# Shaping a minibinder for Immunity protein 22

How does a small helical protein grip a surface where aromatic rings lie among acidic side chains? Rings offer nonpolar packing, but covering a carboxylate costs energy unless a polar partner replaces its water. This site on Immunity protein 22, from Bacillota, poses both problems.

The target sequence, possibly one domain of the protein, is: MESKGFVSLWVGHFKSAKEFQEYLLVKYNEDGDAIPSEFEKEFKIEYYDEDFKETHFYNEPSQSFENLLEGFSYDNVIIPKFLNLNNGDLIEKVNSIVLLYDFKYDGTVKETRNLKYIGSVDYK

The starting 71-residue minibinder is: DEEEEEIEELIEKLEEMLENGDAYIDIIERFKEIRSRADDEQKEQLIEIIEKYSKTLSAKFAKSFIKRFLN

The predicted pose of the binder on its target:
């Protein structure tokens, strides 16, 4: 759901950057119709603004929000907020980050094979 | 005339944001506002500004920035 001033975070593990990119890719069929990404299908996301999506794949997995979220928009604001929301760093190492800005996820799917929804925080 | 002056002021602020290294999400928001209101000449000005700063963007966001602004 579009929600100004909020950012939603997913973390997870993919075998390669290519598999991560393919997971997030919106394709088009021969008729020009948009095919939702696997990300959208799995989390039942009807719409988000791709301009406000920030993602990264790390060759070296980490459990640290500070290491994983450094360099993203408003990182100094959201790192402490996600630490507080999660009661500390991650229990397992992850290599894939998806952030949707101005979006507050309200779906019921919290975890799939590759990604886990951590939560939403305000960044403004 | 007022609209043209407002858009030129927004463009100037966008360039200032790029120079200051403001958060990428804020730069994108300002760009979208300007692009929706700009005429063809002002859109050309936006492209020149983006090309000027494209080489200084972090690798994390460089691909997305180029996709939005240069293609």
């Amino acid at each position: 759901m579009e929600s100004k001033g909020f950012v939603s975070l997913w973390v997870g593990h993919f075998k390669s950057a290519k598999e991560f990119q393919e997971y997030l890719l919106v394709k088009y069929n021969e008729d020009g119709d948009a095919i939702p990404s696997e990300f959208e299908k799995e989390f039942k996301i009807e719409y988000y603004d791709e301009d406000f999506k920030e993602t990264h794949f790390y060759n070296e997995p980490s459990q640290s929000f500070e290491n994983l979220l450094e360099g993203f928009s408003y990182d100094n604001v959201i790192i402490p907020k996600f630490l507080n929301l999660n009661n500390g760093d991650l229990i397992e190492k992850v290599n894939s980050i998806v952030l949707l800005y101005d979006f507050k996820y309200d779906g019921t799917v919290k975890e799939t094979r590759n990604l886990k929804y951590i939560g939403s925080v305000d960044y403004k | 005339d007022e609209e043209e002056e407002e858009i030129e002021e927004l463009i100037e602020k966008l360039e200032e944001m790029l120079e200051n290294g403001d958060a990428y999400i804020d730069i994108i928001e300002r760009f979208k506002e300007i692009r929706s209101r700009a005429d063809d000449e002002q859109k050309e000005q936006l492209i020149e500004i983006i090309e000027k700063y494209s080489k200084t963007l972090s690798a994390k966001f460089a691909k997305s920035f180029i996709k939005r602004f240069l293609n």

None of these binders has been made or assayed, and every structure and outcome here is computed. Each round changes the parent, meaning the best design so far.

## Helix 2 and helix 4

Binder Ile25, in helix 2, packs against target Phe52, Ser73, Tyr74 and Tyr101, and its backbone hydrogen-bonds to Ser73. What happens when I25V trims it by one carbon?

The calculation favors the change, which is kept. Val25 retains those contacts and also touches target Tyr123, so the smaller branched group may settle more easily among the rings.

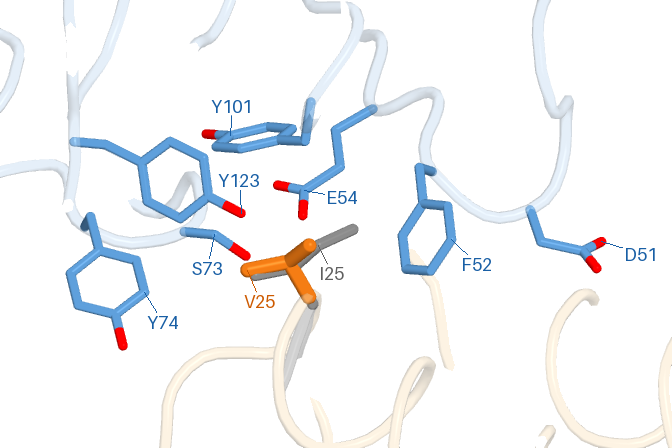
I25V is shown near target Phe52, Ser73, Tyr74, Tyr101 and Tyr123, with the old side chain gray, the new one orange and the target blue. The close-ups each come from a single predicted structure, whose polar contacts are dashed; the description keeps to bonds found in a majority of the models.

Binder Glu29 lies against target Phe52 and pairs with Lys4, but sits near acidic Asp102. In helix 4, binder Phe61 touches target Glu54 and Phe72, while Arg68 touches Glu50 and pairs with Asp51. How do E29R, F61L and R68K fare together?

They are favored and enter the parent. Arg29 forms a salt bridge with target Asp102 and hydrogen-bonds to Tyr123, though it approaches positive Lys124. Leu61 keeps its neighbors, and Lys68 still pairs with Asp51. Turning repulsion into attraction plausibly helps, but no change is isolated.

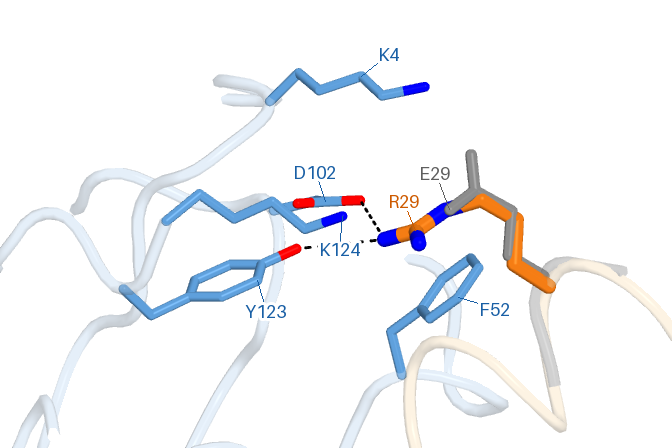
E29R is shown with target Lys4, Phe52, Asp102, Tyr123 and Lys124.

Binder loop residue Ala23 rests on target Ser73 and Tyr74, Ser58 hydrogen-bonds to the target's Gly71 backbone, and Ser64 has no lasting partner. What do A23P, S58H and S64Q do?

This set is favored too, and carried forward. Pro23 packs as alanine did and may stiffen its loop. His58 and Gln64 hydrogen-bond to target Glu70 and the Lys53 backbone respectively, and binder Lys60 gains a salt bridge with Glu70. Longer polar side chains seem to reach new partners.

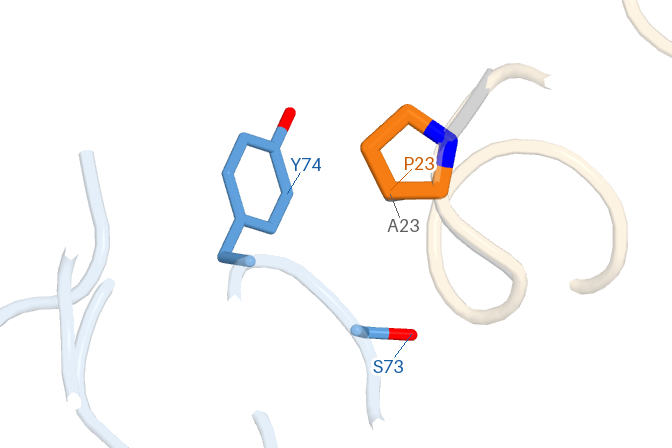
A23P is shown beside target Ser73 and Tyr74.

What if H58N and Q64E replace those same partners of target Glu70 and Lys53?

The calculation disfavors the pair, so the parent stands. Asn58 touches only target Gly71, Glu64 has no stable contact, and binder Lys60 and Lys68 lose their salt bridges. Asparagine may be too short, while glutamate lacks glutamine's hydrogen-bond donor and adds charge near an acidic surface.

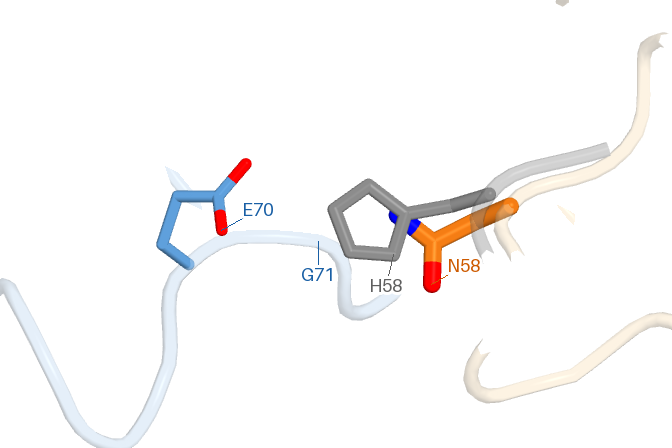
H58N is shown with target Glu70 and Gly71.

## Positions away from the target

Binder Asn20, in helix 1, and Ile47, in helix 3, make no sustained contact with the target. How does the design respond to N20A and I47K?

Both join the parent, because the calculation favors the pair. Neither new residue engages the target. Binder Gln64 gains a hydrogen bond to the target's Thr55 backbone, and Lys68 trades Asp51 for the Glu50 backbone. These shifts do not clearly explain the gain, though alanine's liking for helices might contribute.

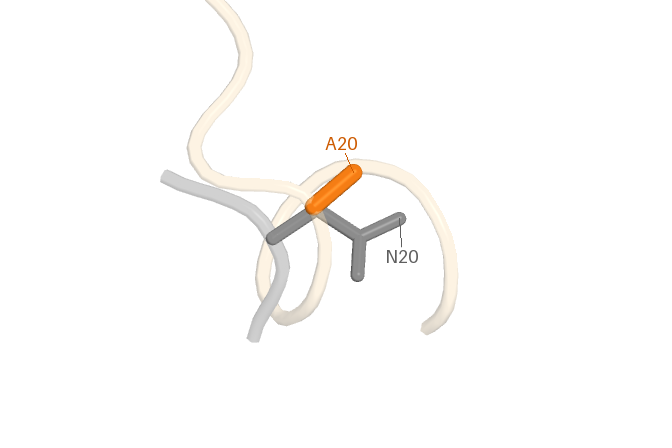
N20A is shown with no target residue close enough to draw.

Binder Glu19, in helix 1, and Leu70, near the chain's end, also lack regular target partners. What about E19Q with L70A?

This variant is disfavored and dropped. Both positions stay clear of the target, but binder Gln64 loses its bond to target Thr55. The cause is unclear and could lie within the binder's fold.

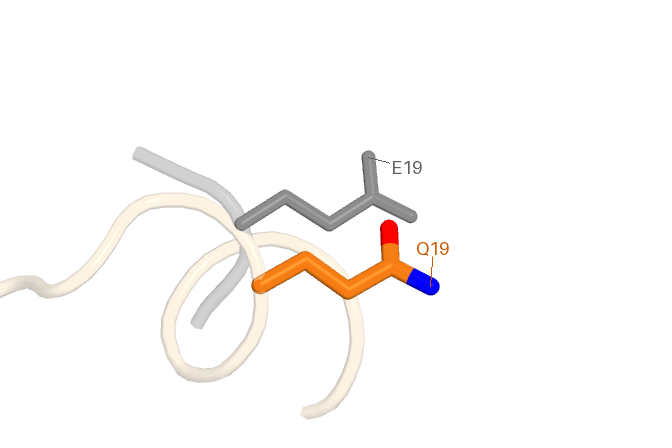
E19Q is shown without any nearby target residue.

## Around the aromatic patch and acidic loop

Binder Tyr24 packs on target Glu54 and bonds to Ser73 through its backbone. How does Y24A fare alongside L70A, at the noncontacting Leu70?

The calculation disfavors it. Ala24 keeps the backbone bond but no longer covers Glu54, and helix 4's contacts rearrange. The missing ring may matter, although L70A appears in both this setback and the previous one.

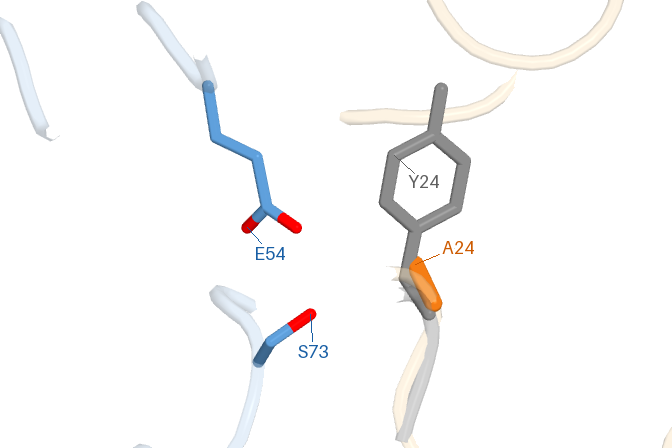
Y24A is shown with target Glu54 and Ser73.

Binder Asp26 hydrogen-bonds to target Tyr74, Lys32 forms salt bridges with Asp49 and Asp51, and Phe69 touches Asp51. What follows from D26K, K32Y and F69K?

The trio is strongly disfavored, and no reliable bound arrangement emerges. Lysine cannot accept Tyr74's hydrogen bond and tyrosine cannot form salt bridges, so the loss of either interaction could contribute.

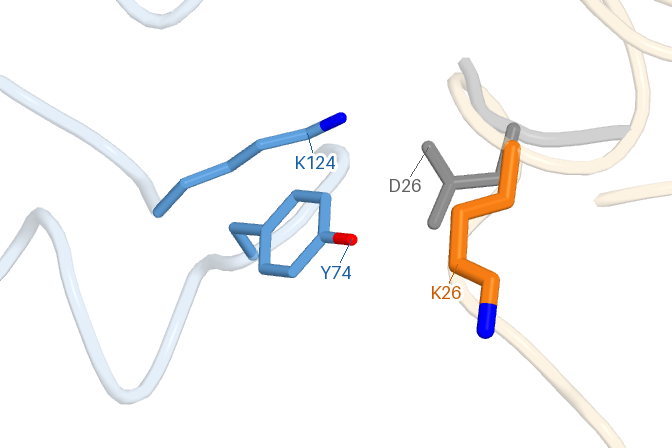
D26K, laid onto the parent's pose, is shown with target Tyr74 and Lys124.

Binder Tyr24 covers target Glu54, Ile28 packs on Asp51 and Phe52, and Ser54 in helix 3 has no steady partner. What happens with Y24A, I28A and S54A?

The result is disfavored. Ala24 leaves target Glu54, Ala28 touches only Phe52, and binder Lys32 stops packing on Asp51. Thinner packing is a likely cause, though the changes cannot be separated here.

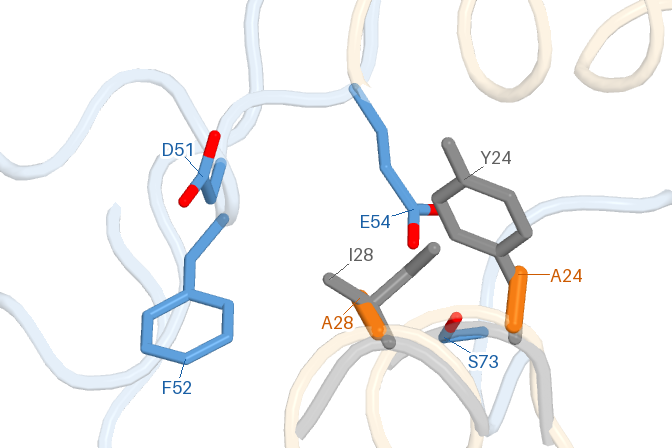
Y24A and I28A are shown with target Asp51, Phe52, Glu54 and Ser73.

Binder Asp26 bonds to target Tyr74, Arg29 engages Phe52, Asp102 and Tyr123, and Arg35 just grazes Asp51. Where do D26L, R29A and R35Y lead?

The calculation heavily disfavors them and cannot place the binder with confidence. Leucine and alanine lack polar side-chain groups, which may leave helix 2 poorly anchored.

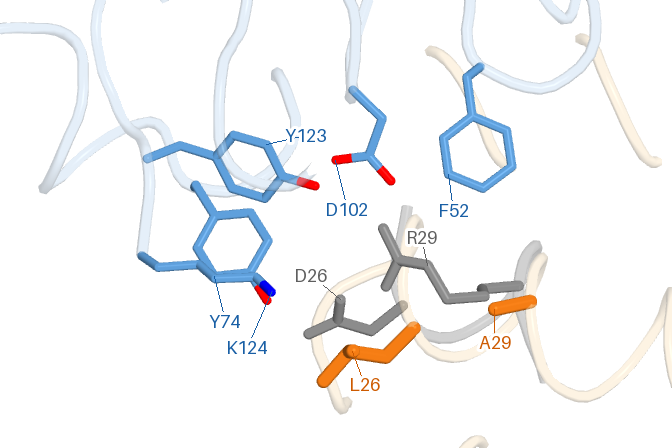
R29A and D26L are shown with target Phe52, Tyr74, Asp102, Tyr123 and Lys124.

## The contact faces of the two helices

In helix 4, binder Leu61 touches target Glu54 and Phe72, Gln64 bonds to the Lys53 and Thr55 backbone, and Phe69 meets Asp51. How do L61T, Q64T and F69Y compare?

They are disfavored. Thr61 keeps its neighbors and Tyr69 gains a hydrogen bond to target Asp51, but Thr64 loses contact and binder His58 lets go of Glu70. Threonine is probably too short at position 64, and it suits helices less well.

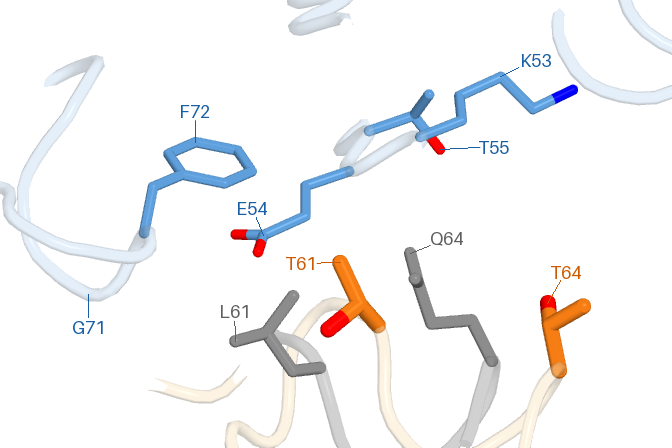
L61T and Q64T are shown with target Lys53, Glu54, Thr55, Gly71 and Phe72.

Binder Val25 sits among target Phe52, Tyr74 and Tyr101, while Lys68 bonds to the Glu50 backbone. What is the effect of V25A with K68N?

The calculation disfavors this by a wide margin. Ala25 keeps only its backbone bond to target Ser73, and Asn68 has no dependable partner. Valine may be about as small as this pocket allows, though K68N could share the blame.

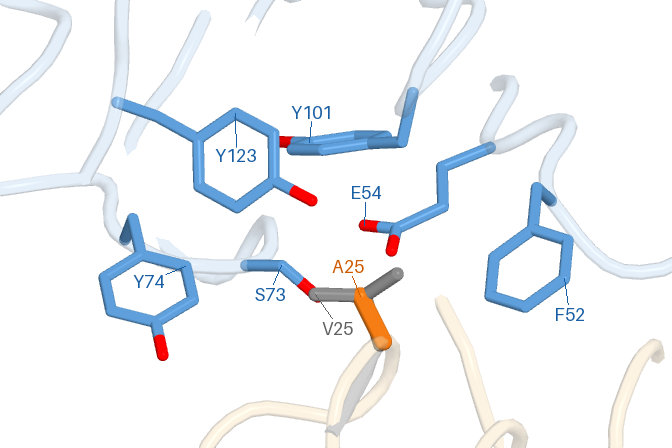
V25A is shown with target Phe52, Glu54, Ser73, Tyr74, Tyr101 and Tyr123.

Binder Ile28 packs on target Asp51 and Phe52. What does I28A do alone?

It is strongly disfavored. Ala28 retains Phe52, but both it and binder Lys32 stop packing on Asp51, suggesting that isoleucine's bulk supports this patch. The contacts do not explain why the earlier trio containing I28A suffers less.

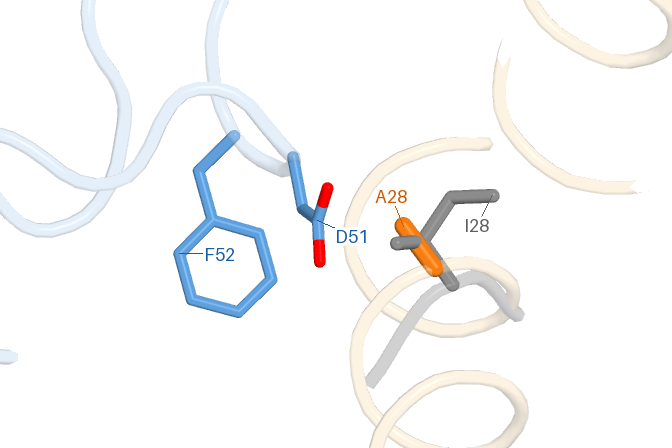
I28A is shown beside target Asp51 and Phe52.

Binder Pro23 rests on target Ser73 and Tyr74, Tyr24 covers Glu54, and Lys32 pairs with Asp49 and Asp51. How are P23Y, Y24K and K32Y received?

The calculation sharply disfavors them, leaving the binding arrangement uncertain. K32Y again removes a charge facing the aspartates, but crowding at position 23 or the lost ring at 24 could also matter.

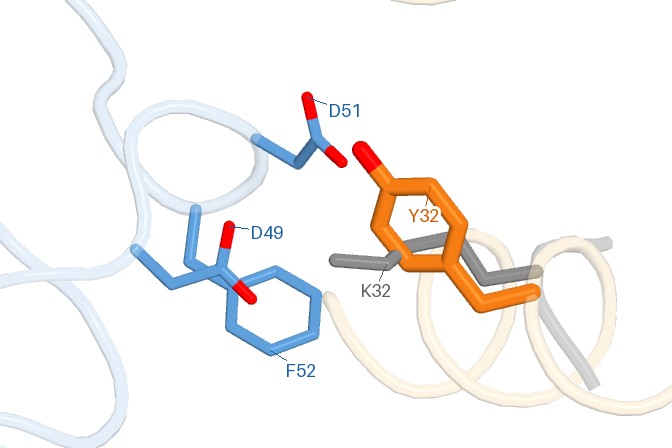
K32Y, laid onto the parent's pose, is shown with target Asp49, Asp51 and Phe52.

What if I28D puts a carboxylate where binder Ile28 meets target Asp51 and Phe52?

This single change is strongly disfavored and yields no trustworthy complex. Aspartate probably both sacrifices nonpolar packing and repels Asp51.

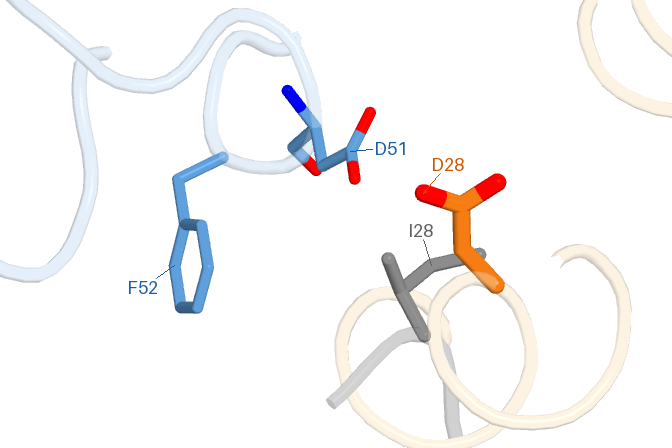
I28D is shown with target Asp51 and Phe52.

Binder Asp26 bonds to target Tyr74, Lys32 pairs with Asp49 and Asp51, and Leu61 touches Glu54 and Phe72. What comes of D26N, K32E and L61Y?

They are heavily disfavored, with no convincing placement on the target. Glu32 would face like charges, a plausible cause, though the other changes may contribute.

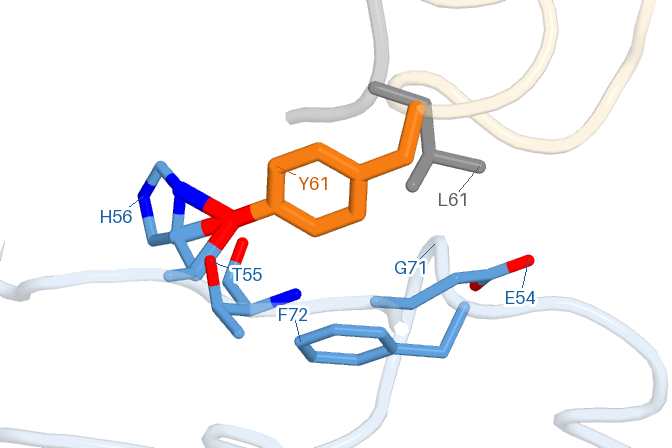
L61Y is shown with target Glu54, Thr55, His56, Gly71 and Phe72.

## What the target asks of a binder

The best design is the parent from round five, carrying N20A, A23P, I25V, E29R, I47K, S58H, F61L, S64Q and R68K. The calculation favors it far above the start and models its interface confidently.

Its sequence is: DEEEEEIEELIEKLEEMLEAGDPYVDIIRRFKEIRSRADDEQKEQLKEIIEKYSKTLHAKLAKQFIKKFLN

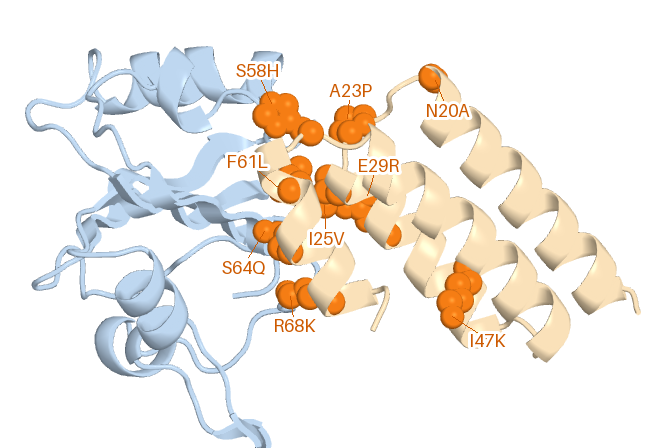
The final complex shows the target in pale blue and the binder in pale orange, with side chains that differ from the start as orange spheres.

The predictions favor branched nonpolar side chains on helix 2, with Val25 among the target's rings and Ile28 against target Asp51 and Phe52. These are the clearest lessons, since both positions are changed alone.

Grouped changes offer more tentative support for binder Pro23 and Tyr24 around target Ser73, Asp26 at Tyr74, Arg29 facing Asp102, and Lys32 facing Asp49 and Asp51. In and just before helix 4, the favored design places His58 and Lys60 at target Glu70, Leu61 on Phe72, and the long hydrogen-bond donors Gln64 and Lys68 against the target's backbone.

The predictions argue against shrinking positions 24, 25 or 28 to alanine, shortening the polar side chains at 58, 64 or 68, and putting negative charge beside the target's acidic loop.